# Fitting a minibinder to an aromatic site with charged loops

How can a small helical protein cover a patch of aromatic rings while satisfying the lysines, arginines and exposed backbone nearby? That is the problem posed by this site on a bacterial DUF6194 domain-containing protein. Burying a ring is usually favorable, but a polar group stripped of water needs a new partner.

Target sequence: MNEVSPIKIIDFCLKNLDHTVLINAWGEKVVFYNPNGSLKRGIYVLTVKEKDGANDKSSHLDREAIFRVNIGIKKNTFTNMFGAIPKRPSAGKVIDMNFDFTEINKIIPHPVYGWMAWVCVLNPSELLFEQFKLLILESYNLAVEKYNLKYESEFR

Starting binder, 84 residues: MKIKKIKEKAKQIIKEIELVDLDDELAEHKVEQYKDALKEFEKLIKKGKASKKELKELEELLEEIGRELIEYIKEVKEFEKKKK

Predicted starting complex, target first:
């Protein structure tokens, strides 16, 4: 079983998803949709977290060679996978759902941002990553939609 | 002493970030988390019931999120300069 590296995941996005850029934000490596640099940062497509932070430490990312890939998806896709959207947790806490946030190679709700229909996977295998690509594309399409709504509003 | 500095710094950052256009989907959440952490920090100090561990955890939250918000504020200011 072969894992997909963080670099390969990011490169997949930058190579295959138009107008994406890599920026460090909030202690994570972030792939943003930002055509022509019109936004300060952009609209989230995918993030990679490689270390625990005080506000996000439930995945125990400080373990050797552990990282987490995070994306926002459609609410309907989230609810089909996991059930009801959880409420926003208090600072430093996790969503109120019964998941093992340290488990590798499994798509789970994001421990902090699951209330925004974010999902994640730790150290995905090549096989799981092929499935995860469909969700990455969904995240990208949402980012394009969000940008177009904002850009059209600014012209009108 | 140290507690007073933490509270004053956090209030200063909150005041400054509220004047900034939050053009980042997670930035609003970060600000809310920061405000919540400060509120809980002040509550625990006022009651005098908190363990050193609980206060340290809140201090680490305030330090980490505070640094991130300062970086974001700098980034917004630099972006606005380029548009002038």

All structures and outcomes here are computed, and none is confirmed by experiment.

## 1. Q33R and E75Q

Binder Q33 hydrogen-bonds to target N55 and touches A91, while binder E75 pairs with target R41. What happens with Q33R and E75Q?

Prediction: The rank holds, and the start remains the running best. R33 adds hydrogen bonds to the target backbone at S90 and K93, while Q75 trades a salt bridge for a hydrogen bond. The effects may cancel.

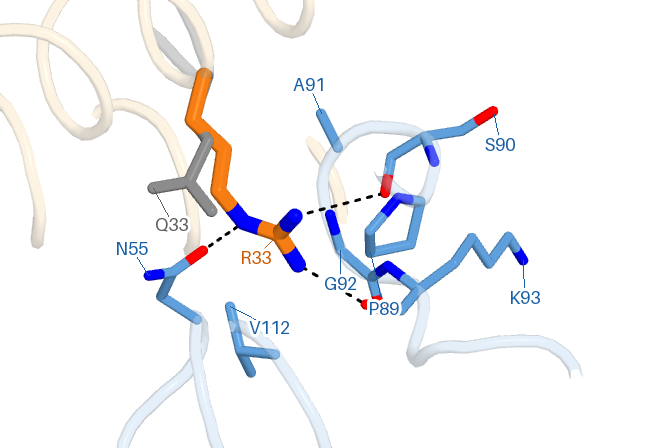
Q33R near target N55, S90 and K93, with the old side chain gray, the new one orange and target residues blue. In every panel, a dashed line is a polar contact in that particular model; the text follows the consensus of the predictions, so the two can differ.

## 2. D24N and L26M

Binder loop residue D24 contacts target W26, R41 and Y44. On helix 2, L26 lies against target W26, Y44, Y113 and M116. How do D24N and L26M fare?

Prediction: This mutant ranks higher and becomes the running best. N24 hydrogen-bonds to the backbone of target G42, and M26 exchanges target W26 for W118. Flexible methionine may fit the aromatic cluster better, though neither replacement is tested alone.

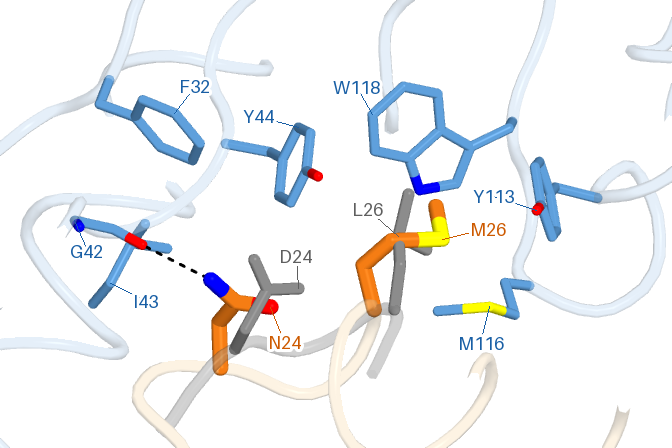
D24N and L26M among target G42, Y44, Y113, M116 and W118.

## 3. N24D and E40Q

Binder N24 contacts target G42 and Y44, while E40 on helix 2 has no stable partner. What follows from N24D with E40Q?

Prediction: Little changes, so neither is kept. D24 regains its salt bridge to target R41, and Q40 reaches the backbone of target A91, but binder D23 loses hydrogen bonds to the target backbone. The two loop arrangements seem comparable.

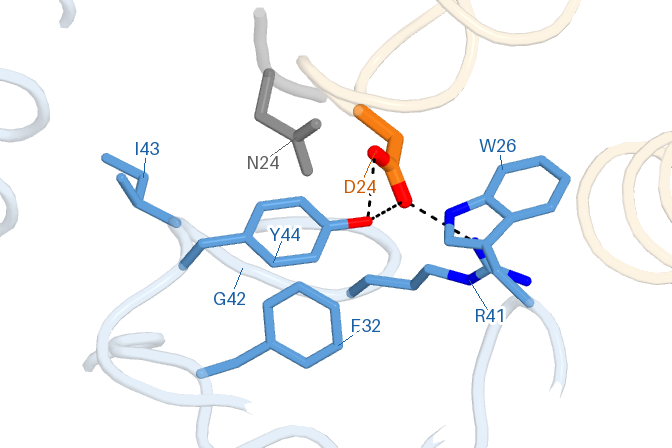
N24D beside target R41, G42 and Y44.

## 4. E60D, E68R and Y72R

On binder helix 3, E60 grazes target A54, E68 contacts target W26, and Y72 rests on target W26 and R41. Where do E60D, E68R and Y72R leave the design?

Prediction: It ranks lower and is set aside. R68 still touches target W26, but R72 loses that ring and sits near target R41. Repulsion between like charges plausibly contributes.

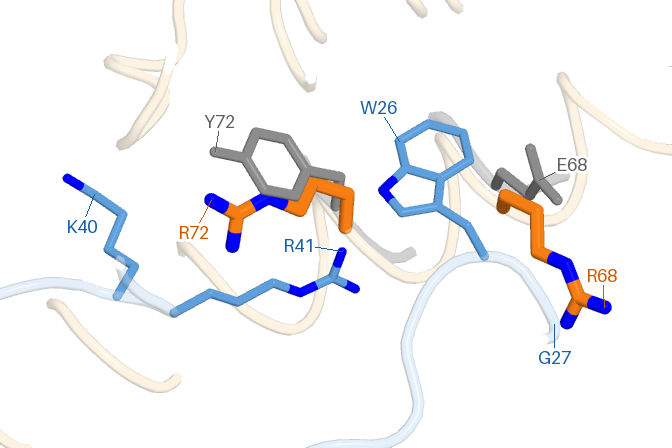
Y72R and E68R near target W26 and R41.

## 5. E57Q, E64K and E68D

Binder E57 has no steady contact, E64 hydrogen-bonds to the target backbone at A54 and N55, and E68 meets target W26. What do E57Q, E64K and E68D do?

Prediction: They bring a predicted loss and are dropped. D68 keeps its contacts, but K64 gives up the backbone bonds, as do binder L22 and D23. Those missing bonds may together explain the result.

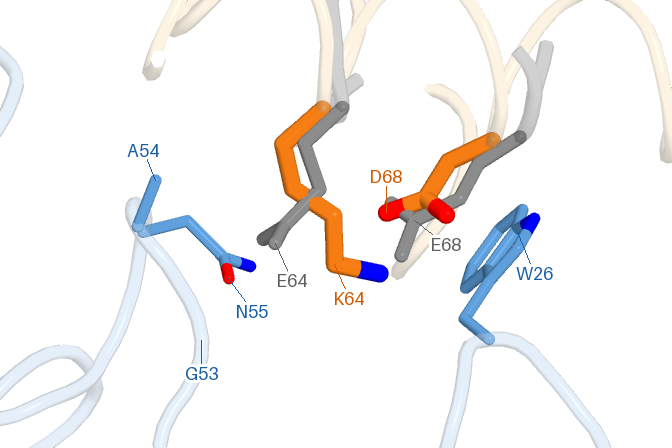
E64K and E68D with target W26, A54 and N55.

## 6. M26L, Q33L and E68K

Binder M26 sits in the aromatic cluster, Q33 hydrogen-bonds to target N55 and Y113, and E68 touches target W26. How does a mutant with M26L, Q33L and E68K compare?

Prediction: It ranks lower, and the running best stands. L26 keeps the same partners and K68 stays on target W26, but the L33 side chain cannot hydrogen-bond. Binder E25 also loses its salt bridge to target K146. Poorer polar pairing is a possible cause.

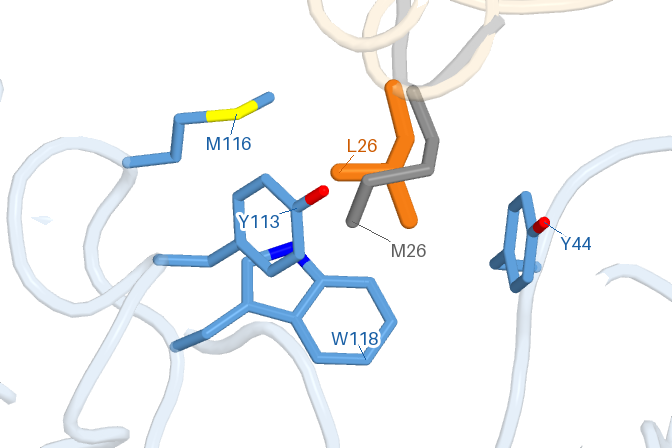
M26L among target Y44, Y113, M116 and W118.

## 7. A27D, Q33N and E71N

Binder A27 leans on target W26, Q33 bonds to target N55 and Y113, and E71 has no regular partner. What about A27D, Q33N and E71N?

Prediction: A predicted gain carries all three into the running best. D27 hydrogen-bonds to target W26 and Y44, N33 bonds to target R88, and N71 stays free. Tryptophan and tyrosine have hydrogen-bond donors on their edges, which may suit aspartate, although its contribution is not isolated.

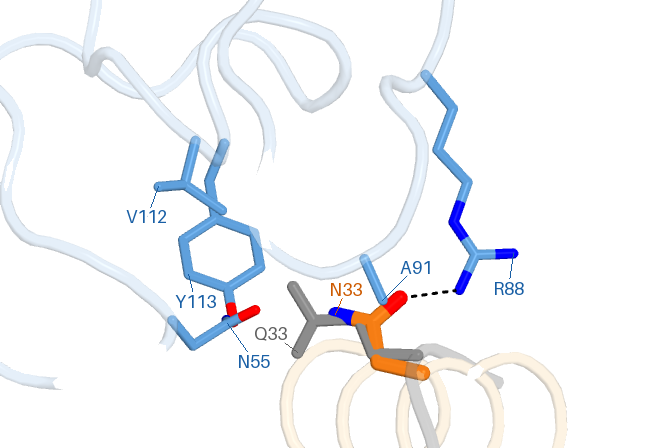
Q33N near target N55, R88 and Y113.

## 8. K30Y and K83R

Binder K30 lies on target W26 and hydrogen-bonds to Y113, while K83, near the binder's end, lacks a steady contact. Do K30Y and K83R move the ranking?

Prediction: Not appreciably, and both are left behind. Y30 rests against both rings, and R83 only brushes target S38. The added packing may offset the lost hydrogen bond.

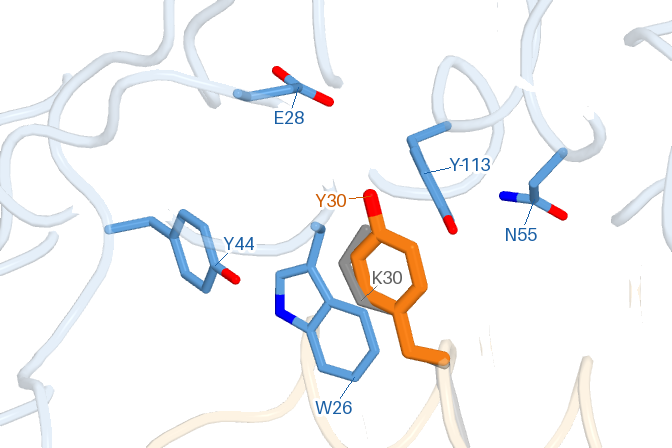
K30Y beside target W26 and Y113.

## 9. E64R, E68G and E75A

Binder E64 bonds to the target backbone at A54 and N55, E68 does so at W26, and E75 pairs with target R41. What is the effect of E64R, E68G and E75A?

Prediction: The mutant ranks about level and is not adopted. R64 hydrogen-bonds to target N55 but approaches the positive K49, while G68 and A75 hardly reach the target. The contacts do not explain this tolerance.

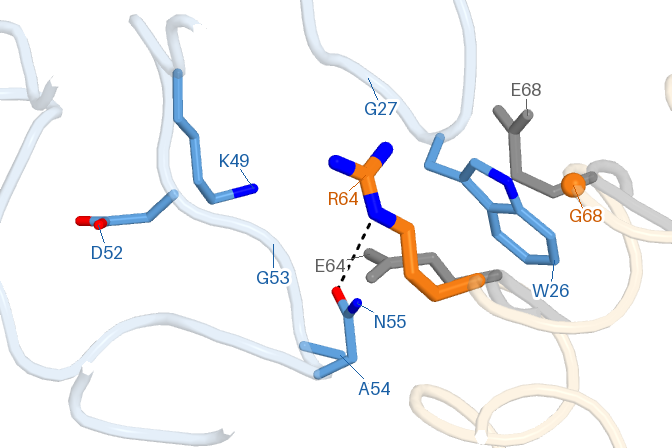
E64R and E68G near target W26, K49 and N55.

## 10. N24D and K30Y

Binder N24 contacts target G42, I43 and Y44, and K30 spans target W26 and Y113. How do N24D and K30Y combine?

Prediction: The running best stays, with no clear difference between them. D24 loses the bond to target G42 but keeps its packing, and Y30 touches both rings. That backbone bond appears dispensable.

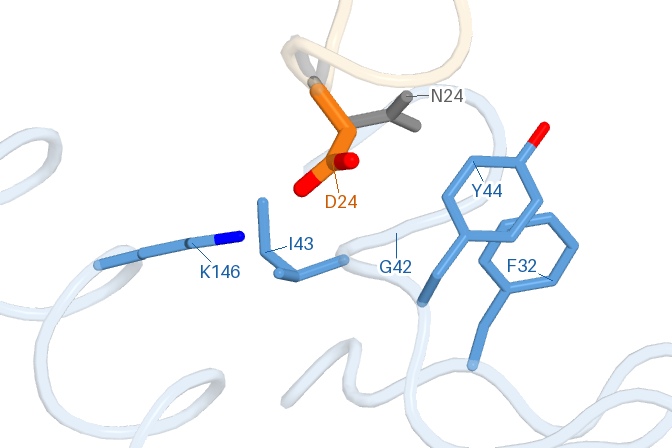
N24D with target G42, I43 and Y44.

## 11. K30Y and D36E

On binder helix 2, K30 contacts target W26 and Y113, and D36 forms a salt bridge with target R88. What if K30Y comes with D36E?

Prediction: The result is a near tie, and neither is retained. Y30 meets the same rings and E36 preserves the salt bridge, probably because the flexible arginine accommodates either acid.

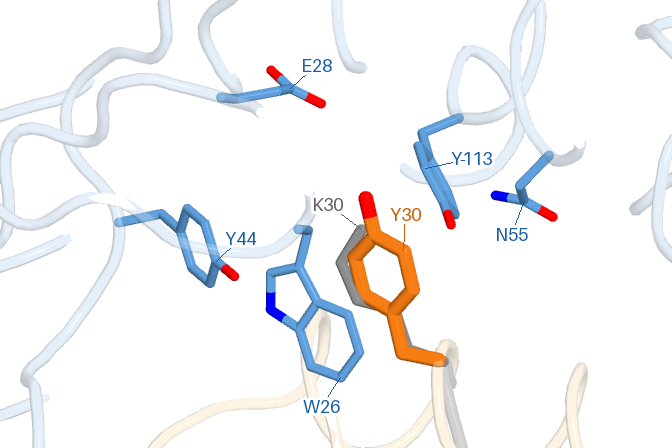
K30Y near target W26, Y44 and Y113.

## 12. E32D and D36N

Binder E32 only skims target R88, whereas D36 pairs with it. What comes of E32D and D36N?

Prediction: The rank is essentially unchanged, as is the running best. N36 lets go and D32 takes over the salt bridge, suggesting that either helical turn can supply the charge.

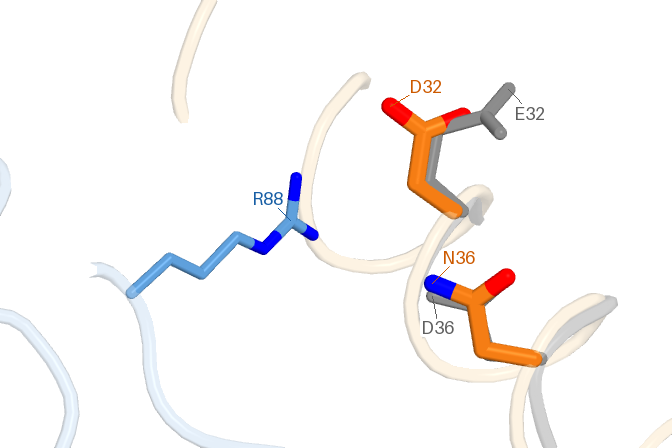
E32D and D36N around target R88.

## 13. L22F and E68N

The backbone of binder L22 hydrogen-bonds to target K150, and binder E68 bonds to the backbone of target W26. Where do L22F and E68N rank?

Prediction: About even with the running best, which stays. F22 scarcely meets target K150, while N68 remains against target W26 and bonds to the backbone of G27. An amide can apparently serve in place of the acid.

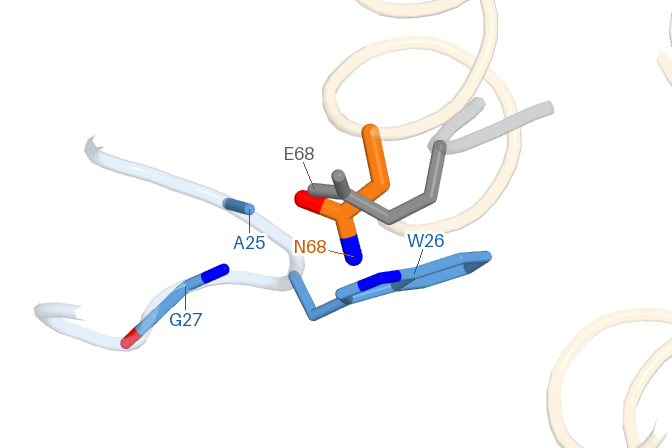
E68N beside target A25, W26 and G27.

## 14. K30Y, D36E and E40Q

Binder K30 touches target W26 and Y113, D36 pairs with target R88, and E40 is unpartnered. How does the interface respond to K30Y, D36E and E40Q?

Prediction: Neither gain nor loss emerges, so nothing carries forward. Y30 lies on both rings, and Q40 makes only glancing contact. E36 leaves target R88 for S90 and A91, where a bond to the backbone may compensate.

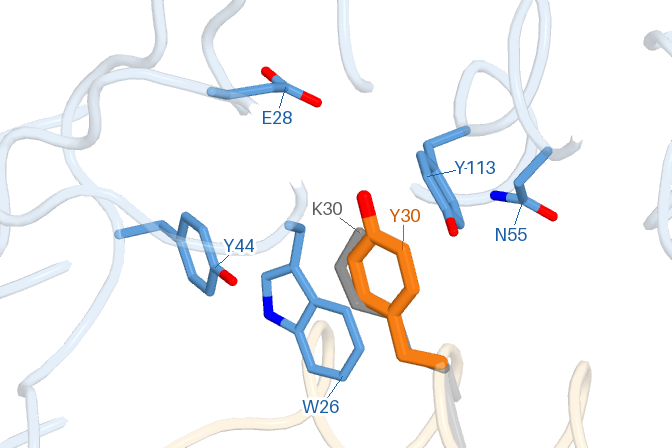
K30Y with target W26, N55 and Y113.

## 15. E40M and Y72Q

Binder E40 has no lasting contact, and Y72 rests against target R41. What do E40M and Y72Q change?

Prediction: The rank barely moves, and neither is kept. M40 grazes target A91, and Q72 still lies along target R41, so that contact seems not to require a ring.

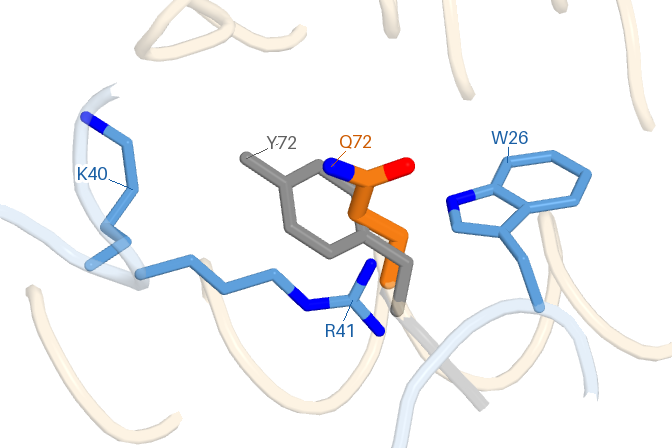
Y72Q near target W26, K40 and R41.

## 16. K30Y, V31A and K39R

Binder K30 contacts target W26 and Y113, while binder V31 and K39 have no steady target partners. What should we expect from K30Y, V31A and K39R?

Prediction: A predicted loss rules this mutant out. Y30 packs as before, A31 and R39 gain no partners, and binder D23 stops packing against target G42. Since K30Y is tolerated elsewhere, suspicion falls on the other replacements. Shrinking V31 might loosen the binder's own packing, but the contacts cannot settle this.

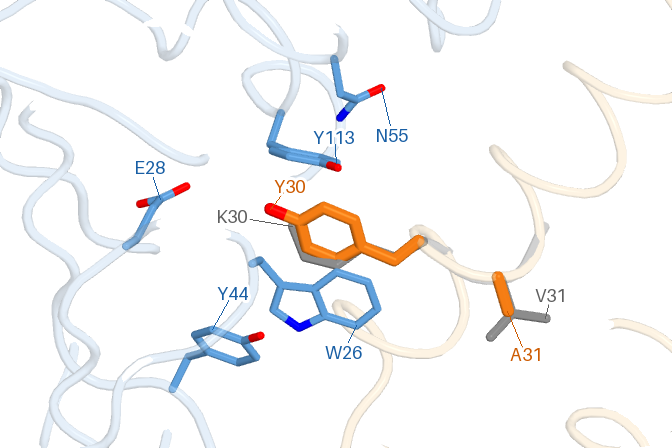
K30Y and V31A with target W26, Y44 and Y113.

## The overall best

The best design carries D24N, L26M, A27D, Q33N and E71N. It ranks higher than the start, and its interface is predicted with confidence.

Final sequence: MKIKKIKEKAKQIIKEIELVDLDNEMDEHKVENYKDALKEFEKLIKKGKASKKELKELEELLEEIGRELINYIKEVKEFEKKKK

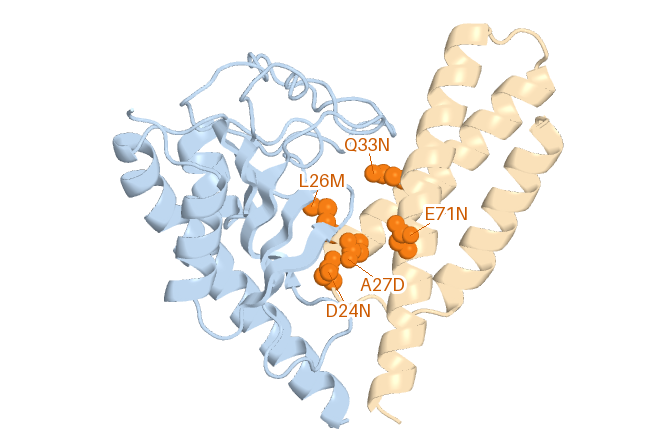
The final complex, with the target pale blue, the binder pale orange and side chains that differ from the start as orange spheres.

## What does this target want?

The predictions favor a binder that meets the aromatic patch with both nonpolar and polar side chains. Methionine at binder position 26 nestles among target Y44, Y113, M116 and W118, and aspartate at 27 accepts hydrogen bonds from target W26 and Y44. Asparagine at 33 engages target R88. Each arrives with other replacements, so individual credit remains uncertain.

Around this center, binder D23, never varied, grips the target loop from K40 to G42. Binder position 24 accepts asparagine or aspartate, 30 accepts lysine or tyrosine, and an acid at 32 or 36 can pair with target R88. Helix 3 covers target W26 with I65 and L69, and in the final background tolerates considerable change at 64, 68 and 75.

The predictions disfavor the combinations that put arginine at 72 beside target R41, leucine at 33 among polar partners, or lysine at 64 with aspartate at 68. They also argue for leaving binder V31 and K39 alone, even though neither steadily touches the target.